An isoleucine stands out at the end of a helix otherwise rich in charged and polar side chains, just before a glycine-containing loop. This site belongs to the target, a phage tail assembly chaperone-like domain-containing protein from Pseudomonas, and the binder is an antibody Fv. All structures and binding outcomes here are computational predictions, and none comes from an assay.

Target sequence: MQGDRPSPIHIASQEGVWIVPVPSPDDIQVALKNAERTWRGSVLTAVIWLRERHQDQREIGGDTALSGEQFAELLAYMQALRDWPQSPDFPNSEHRPIAPAWIAGQTE

Starting design: VH: QLQLQESGPGLVKPSETLTLTCTVSGGSSSSGRSIRVWIRQPPGKGLEWIGHIFPDGTTNYNPSLKSRVTVSVDTSKNQFSLKLNSVAATDTALYYCARILRLSDGTLSSIWGQGTLVTVSS VL: QSALTQPASVSGSPGQSITISCTGTSSDIVNSDSVSWYQQHPGKAPELMIYKVSSRPSGVSDRFSGSKSGNTASLTISGLQAEDEADYYCSSPTSSGFRVFGGGTKLTVL

Residues are numbered sequentially along each chain, not by an antibody convention. Each trial is compared with the baseline, the best design up to that point.

What does heavy-chain S104D do at a CDR-H3 serine that has no steady contact with the target?

Result: Predicted affinity is essentially unchanged, and the starting design remains the baseline. The aspartate finds no lasting partner either, which probably explains why the added charge matters little.

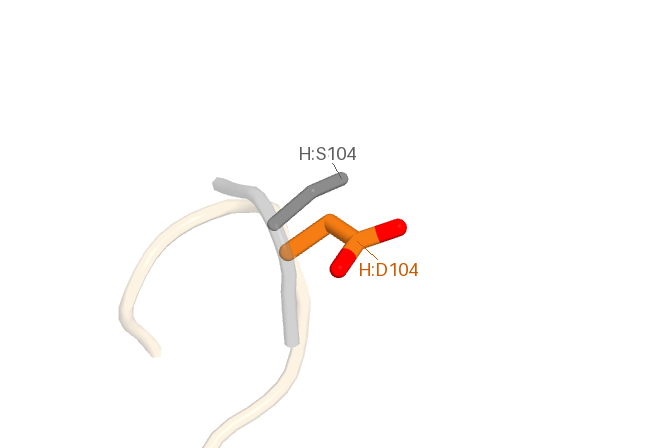
Heavy-chain S104D, with the old side chain gray and the new one orange; target residues, blue in close-ups, are too distant to appear here. Dashes in these pictures mark polar contacts in a single prediction; the text follows the consensus of the predictions, so the two can differ.

How does heavy-chain F54Y/D56W fare with light-chain R99F? In CDR-H2, Phe54 lies against target Gln57 and Ile60, and Asp56 forms a salt bridge with target Arg53. In CDR-L3, Arg99 pairs with target Glu59 and hydrogen-bonds to the target backbone at Glu59 and Ile60.

Result: The variant scores far below the baseline and cannot be placed reliably on the target. Phenylalanine cannot supply arginine's polar bonds, though the bulkier heavy-chain residues may also contribute.

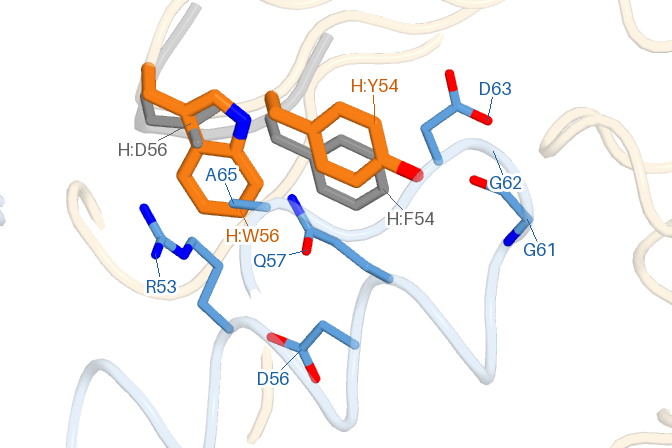
Heavy-chain F54Y/D56W laid onto the baseline's pose, near target Arg53, Asp56 and Gln57.

What follows from heavy-chain F54L/L108F with light-chain D33S/R99Y? Heavy-chain Phe54 meets target Gln57 and Ile60, and Leu108 of CDR-H3 rests on target Glu59. Light-chain Asp33 grazes that glutamate, while light-chain Arg99 bonds to its side chain and the nearby backbone.

Result: The combination is computed to be strongly unfavorable, with no dependable pose. Losing light-chain Arg99 is again a plausible cause, but this trial does not isolate it.

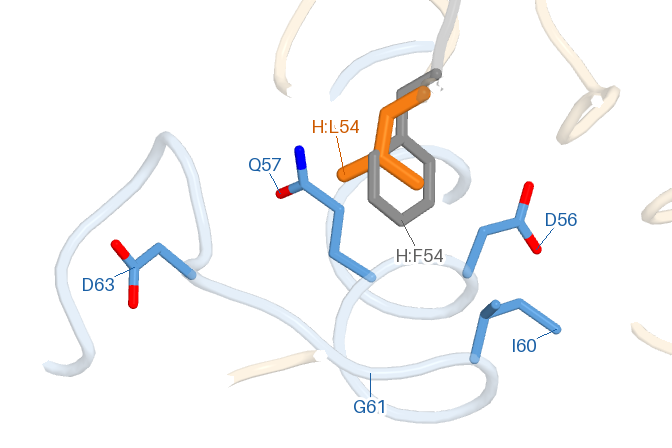
Heavy-chain F54L laid onto the baseline's pose, beside target Gln57, Ile60 and Gly61.

What happens with heavy-chain S34P/T58S and light-chain S34V/G97K? Neither heavy-chain residue touches the target steadily. Ser34 of CDR-L1 hydrogen-bonds to target Glu59 and the backbone of target Arg58, and Gly97 of CDR-L3 shares a backbone hydrogen bond with target Gly62.

Result: The modelled interface improves, and this variant becomes the baseline. Light-chain Lys97 keeps the backbone bond, lies along target Gly62 and adds a salt bridge to target Asp63. Light-chain Val34 packs against target Glu59, heavy-chain Ser58 brushes target Gln57, and heavy-chain Pro34 has no steady partner. The new charge pair may help, although its share is unknown.

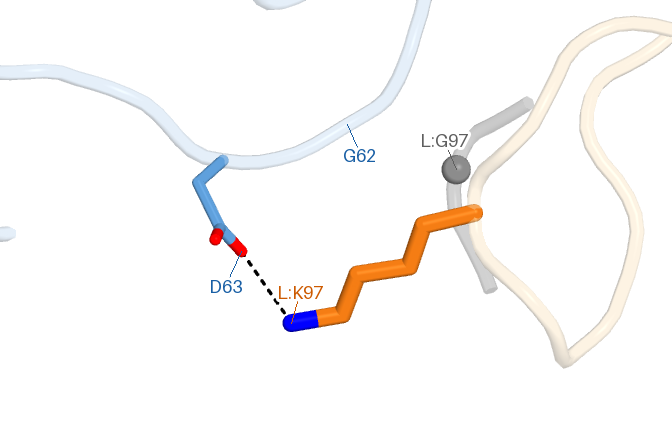
Light-chain G97K with target Gly62 and Asp63.

Where does heavy-chain R33K/N60Q/R102H with light-chain R99Y rank? Arg33 of CDR-H1 lies on target Trp49 and pairs with target Glu52 and Glu108. Asn60 of CDR-H2 skims target Gly61 and Gly62, Arg102 of CDR-H3 engages target Gln55 and Asp56, and light-chain Arg99 bonds to the target backbone.

Result: It scores far below the baseline. Heavy-chain Lys33 merely packs against target Glu108, heavy-chain Gln60 stays peripheral, and heavy-chain His102 hydrogen-bonds to target Asp56 in place of a salt bridge. Light-chain Tyr99 touches target Ile60 without the backbone bonds. This acidic surface appears to prefer the arginines.

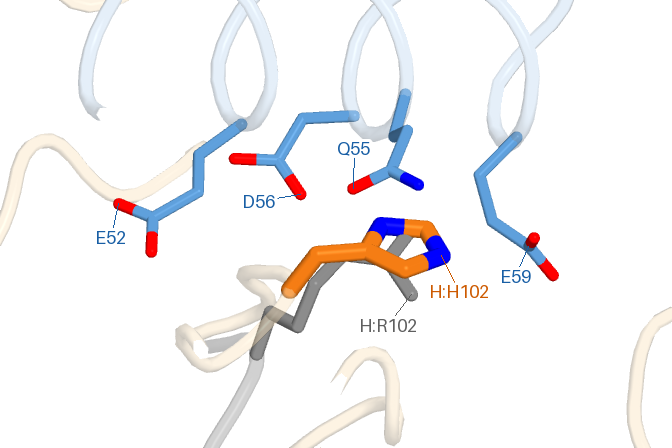
Heavy-chain R102H among target Glu52, Gln55, Asp56 and Glu59.

What is the effect of light-chain D33W, at a CDR-L1 aspartate that now forms a salt bridge with target Arg58?

Result: The substitution is expected to enhance affinity and is carried forward. The tryptophan has no steady target contact, so its own contacts do not explain the gain. Elsewhere, heavy-chain His52 regains a hydrogen bond to the backbone of target Gly61, and heavy-chain Arg102 pairs with target Glu59. Removing a negative charge near an acidic site may contribute.

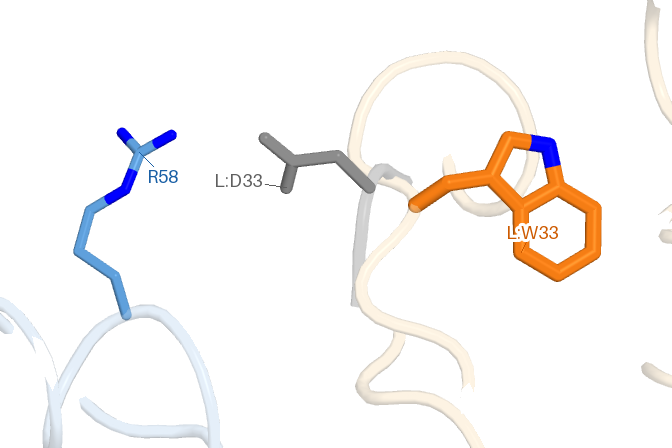
Light-chain D33W with target Arg58.

How does the design respond to heavy-chain L108N, where leucine now only brushes target Asp56, Glu59 and Ile60?

Result: The change is computed to be unfavorable and is dropped. Asparagine gains a hydrogen bond to target Glu59, but heavy-chain Arg33 and Arg102 lose packing against target Trp49 and Glu52, respectively. The new bond may not repay the cost of drawing a polar amide out of water.

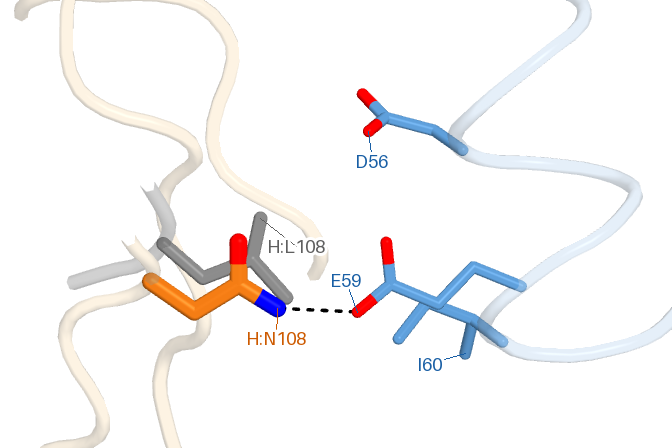
Heavy-chain L108N beside target Asp56, Glu59 and Ile60.

What comes of light-chain R99S? The arginine lies against target Ile60 and hydrogen-bonds to the target backbone at Glu59 and Ile60.

Result: This substitution alone is expected to reduce affinity sharply, and no trustworthy pose emerges. Backbone carbonyls at a helix end are available to hydrogen-bond donors, and serine is probably too short to reach them.

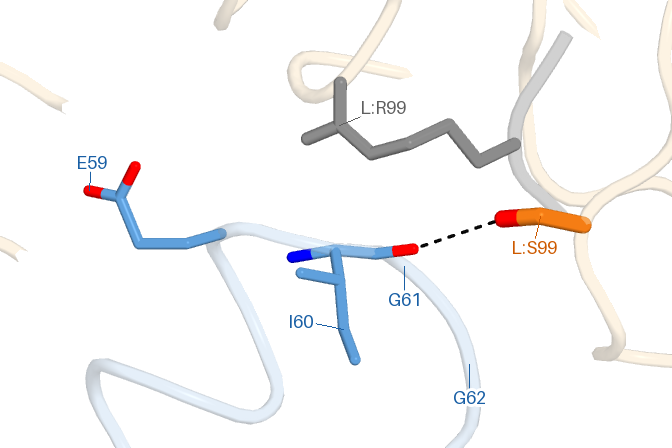
Light-chain R99S with target Glu59, Ile60, Gly61 and Gly62.

What does heavy-chain F54N/N60Y/R102Y bring? Heavy-chain Phe54 covers target Gln57, Gly61 and Gly62, and heavy-chain Asn60 lightly touches the same glycines. Heavy-chain Arg102 rests on target Glu52 and forms salt bridges with target Asp56 and Glu59.

Result: The variant falls far below the baseline, its placement uncertain. Lost aromatic packing, lost charge pairing or crowding by the new tyrosines could each be responsible.

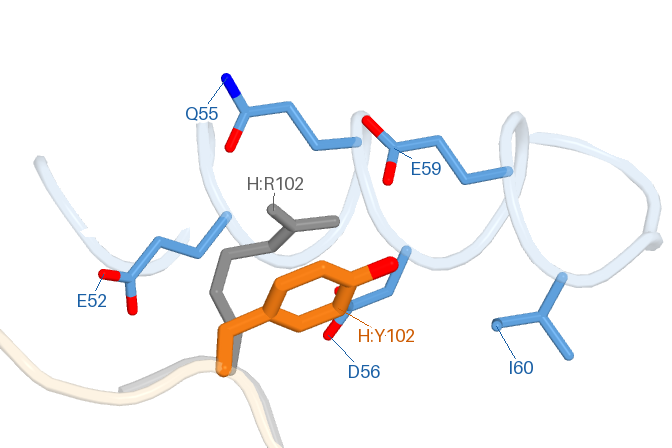
Heavy-chain R102Y laid onto the baseline's pose, near target Glu52, Gln55, Asp56 and Glu59.

How does heavy-chain H52T compare? This CDR-H2 histidine sits against target Ile60 and hydrogen-bonds to the backbone of target Gly61.

Result: Threonine is computed to be highly unfavorable, leaving no reliable model of the complex. The histidine ring offers a packing surface and a hydrogen bond together, which a short, branched side chain probably cannot match.

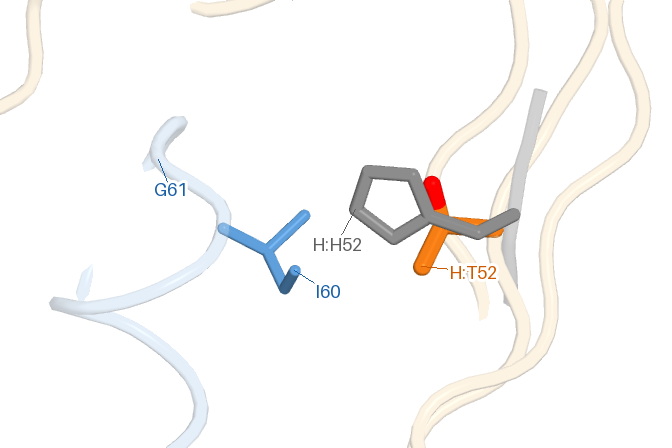
Heavy-chain H52T with target Ile60 and Gly61.

What happens when heavy-chain I35V/I100V joins light-chain K52N? Ile35 of CDR-H1 touches target Asp56, Ile100 of CDR-H3 touches target Ile60, and Lys52 of CDR-L2 packs and pairs with target Glu59.

Result: The variant scores above the baseline and replaces it. Both valines meet target Ile60, and light-chain Asn52 makes a backbone hydrogen bond with target Glu59. That glutamate also gains a hydrogen bond from light-chain Ser36 and packing from light-chain Tyr51 and heavy-chain Leu108. A closer fit around it may outweigh the salt bridges it loses.

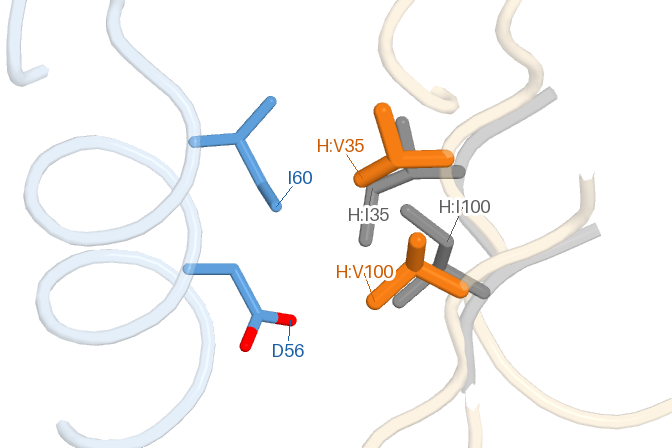
Heavy-chain I35V/I100V with target Asp56 and Ile60.

What is predicted for heavy-chain N60D with light-chain N31D/N52K? Heavy-chain Asn60 skims target Gly61 and Gly62, Asn31 of CDR-L1 has no steady partner, and light-chain Asn52 has its backbone bond with target Glu59.

Result: The modelled interface deteriorates, so the baseline stays. Light-chain Lys52 packs against target Glu59 without that bond, and neither new aspartate makes a firm contact. Heavy-chain Asp60 lies near target Asp63, so charge repulsion may play a part.

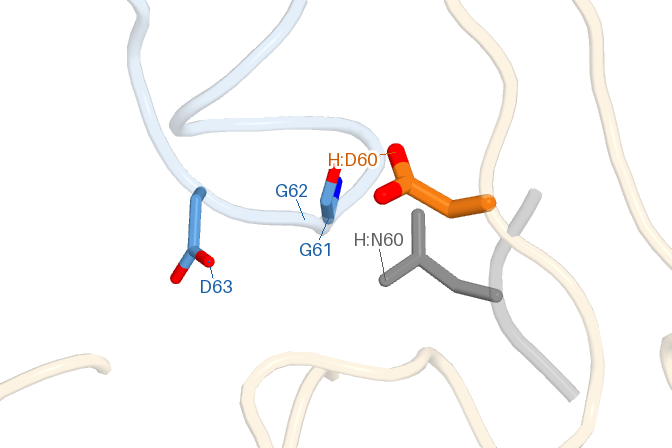
Heavy-chain N60D near target Gly61, Gly62 and Asp63.

How does heavy-chain H52A/R102N fare alongside light-chain P93W? Heavy-chain His52 holds target Ile60 and Gly61, while heavy-chain Arg102 runs along target Glu52 and Gln55 and pairs with target Asp56. Pro93 of CDR-L3 grazes the target from Arg58 to Gly61.

Result: A large reduction in affinity is expected, and the pose is unresolved. Shortening two well-connected side chains probably hurts, and tryptophan may be too large for the proline's space.

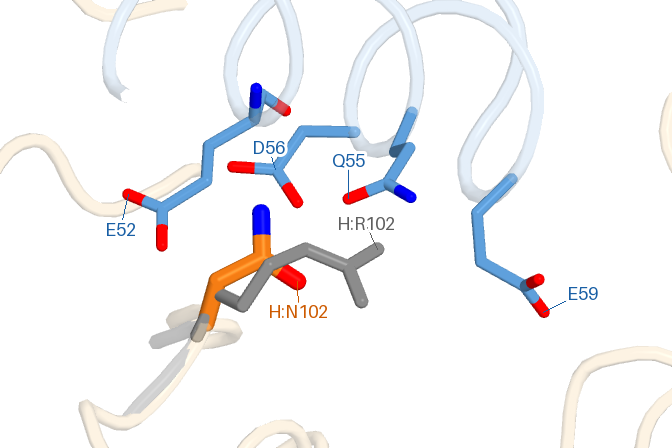
Heavy-chain R102N laid onto the baseline's pose, with target Glu52, Gln55, Asp56 and Glu59.

What does light-chain R99W do, given that the arginine now bonds to the backbone of target Glu59 and leans on target Ile60?

Result: It scores far below the baseline, with no credible placement. Since small serine and large tryptophan both fare badly, the position seems to need arginine's combination of reach, charge and hydrogen-bond donors.

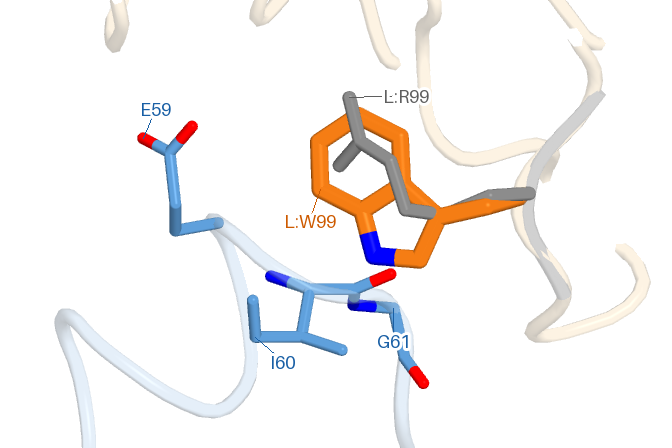
Light-chain R99W laid onto the baseline's pose, beside target Glu59, Ile60 and Gly61.

Where does heavy-chain R33S/V35I with light-chain V34S/S55E stand? Heavy-chain Arg33 engages target Trp49, Glu52 and Glu108, and heavy-chain Val35 touches target Ile60. Light-chain Val34 rests on target Glu59, while Ser55 of CDR-L2 has no steady contact.

Result: The set is computed to be unfavorable and is not kept. Heavy-chain Ser33 loses the arginine's contacts, plausibly the main cost. Heavy-chain Ile35 reaches target Asp56 as well as Ile60, light-chain Ser34 hydrogen-bonds to target Glu59, and light-chain Glu55 finds no partner.

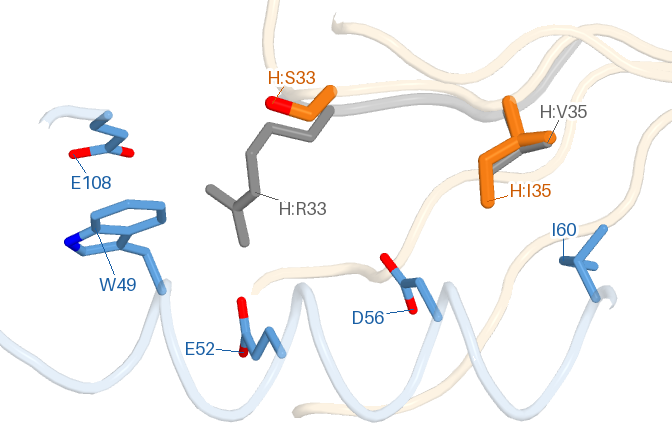
Heavy-chain R33S/V35I with target Trp49, Glu52, Asp56, Ile60 and Glu108.

What follows from heavy-chain V100I, which restores the starting residue where valine packs against target Ile60?

Result: The variant scores about level with the baseline, which keeps its valine. Isoleucine touches the same target residue, so either side chain seems to fit. This suggests that the earlier gain owed more to heavy-chain I35V, light-chain K52N or both.

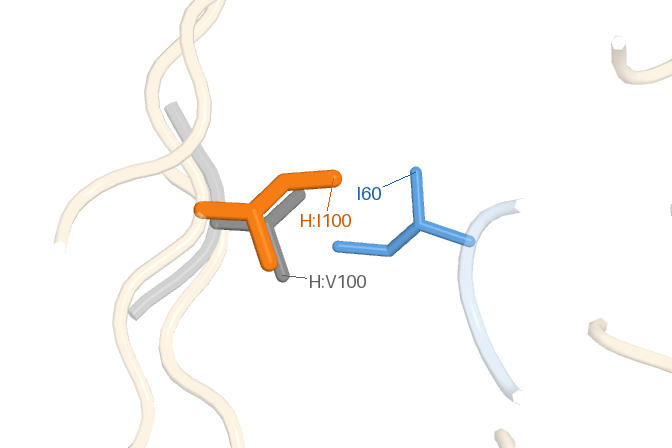
Heavy-chain V100I with target Ile60.

What is the effect of light-chain N52K/P93L/K97G? On that chain, Asn52 has a backbone bond with target Glu59, Pro93 skims the target's helix end, and Lys97 lies along target Gly62 and Asp63, pairing with the latter.

Result: These substitutions are expected to reduce affinity, and the baseline holds. Light-chain Lys52 pairs with target Glu59, light-chain Leu93 meets target Gly61, and light-chain Gly97 bonds to the backbone of target Gly62. Those gains apparently fail to offset the lost bridge to target Asp63 and reduced packing by heavy-chain Phe54.

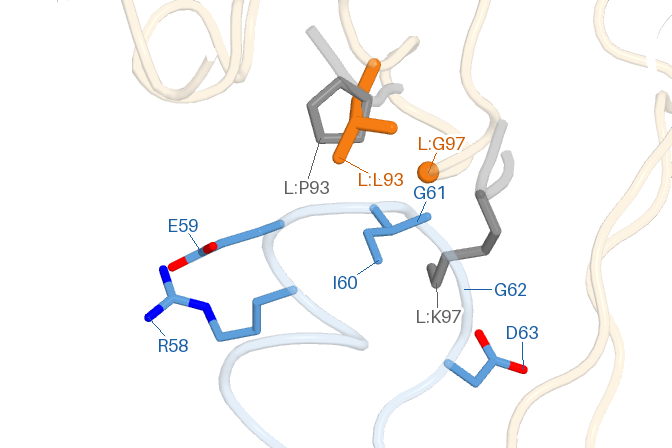
Light-chain P93L/K97G along target Arg58 through Asp63.

How does light-chain Y51F/P93A/K97G compare? Tyr51, in the light-chain framework, packs against target Glu59. Light-chain Pro93 lightly touches the helix end, and light-chain Lys97 pairs with target Asp63.

Result: The modelled interface deteriorates, and the variant is set aside. All three new residues make only glancing contacts, and target Glu59 loses its hydrogen bond from light-chain Ser36. Light-chain K97G is shared with the previous trial, which hints at the lysine's value without isolating it.

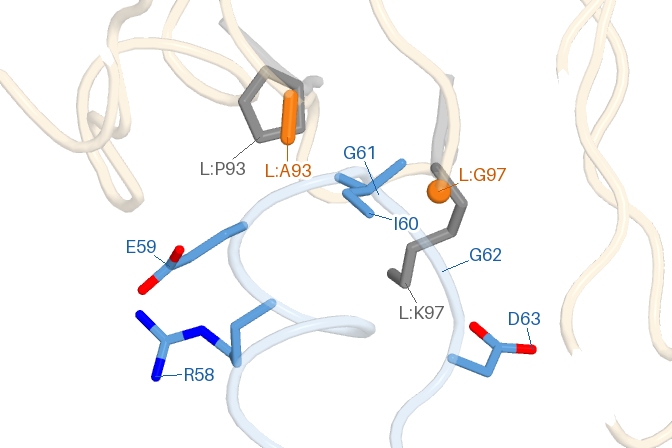
Light-chain P93A/K97G along target Arg58 through Asp63.

The best design overall carries heavy-chain S34P/I35V/T58S/I100V and light-chain D33W/S34V/K52N/G97K. It scores far above the starting design, and its interface is predicted with confidence.

Final design: VH: QLQLQESGPGLVKPSETLTLTCTVSGGSSSSGRPVRVWIRQPPGKGLEWIGHIFPDGSTNYNPSLKSRVTVSVDTSKNQFSLKLNSVAATDTALYYCARVLRLSDGTLSSIWGQGTLVTVSS VL: QSALTQPASVSGSPGQSITISCTGTSSDIVNSWVVSWYQQHPGKAPELMIYNVSSRPSGVSDRFSGSKSGNTASLTISGLQAEDEADYYCSSPTSSKFRVFGGGTKLTVL

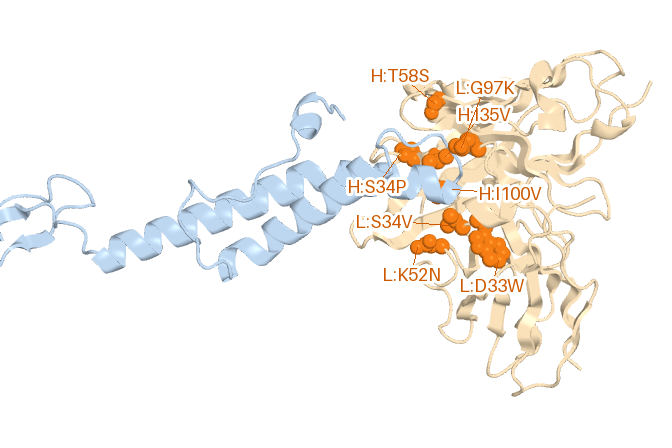
The final complex, with the target pale blue, the binder pale orange and side chains that differ from the start as orange spheres.

The predictions favor a binder that surrounds target Ile60 and hydrogen-bonds to the backbone on either side. Single substitutions give the clearest support to light-chain Arg99, a long, positive donor to the backbone of target Glu59, and heavy-chain His52, a ring that packs against target Ile60 and bonds to target Gly61. Aromatic Phe54, compact Val35 and either valine or isoleucine at position 100 complete the heavy-chain enclosure.

Around that center, the predictions favor positive side chains facing the target's acids, though this evidence comes from combined substitutions: heavy-chain Arg33 for target Glu52 and Glu108, heavy-chain Arg102 for target Asp56, and light-chain Lys97 for target Asp63. Target Glu59 appears well served by packing from heavy-chain Leu108 and light-chain Val34 and Tyr51, with hydrogen bonds from light-chain Ser36 and Asn52. Tryptophan is preferred to aspartate at light-chain position 33. The predictions argue against replacing light-chain Arg99 or heavy-chain His52, putting asparagine at heavy-chain position 108 and, less certainly, removing the other interface arginines or adding negative charge beside the target's acidic residues.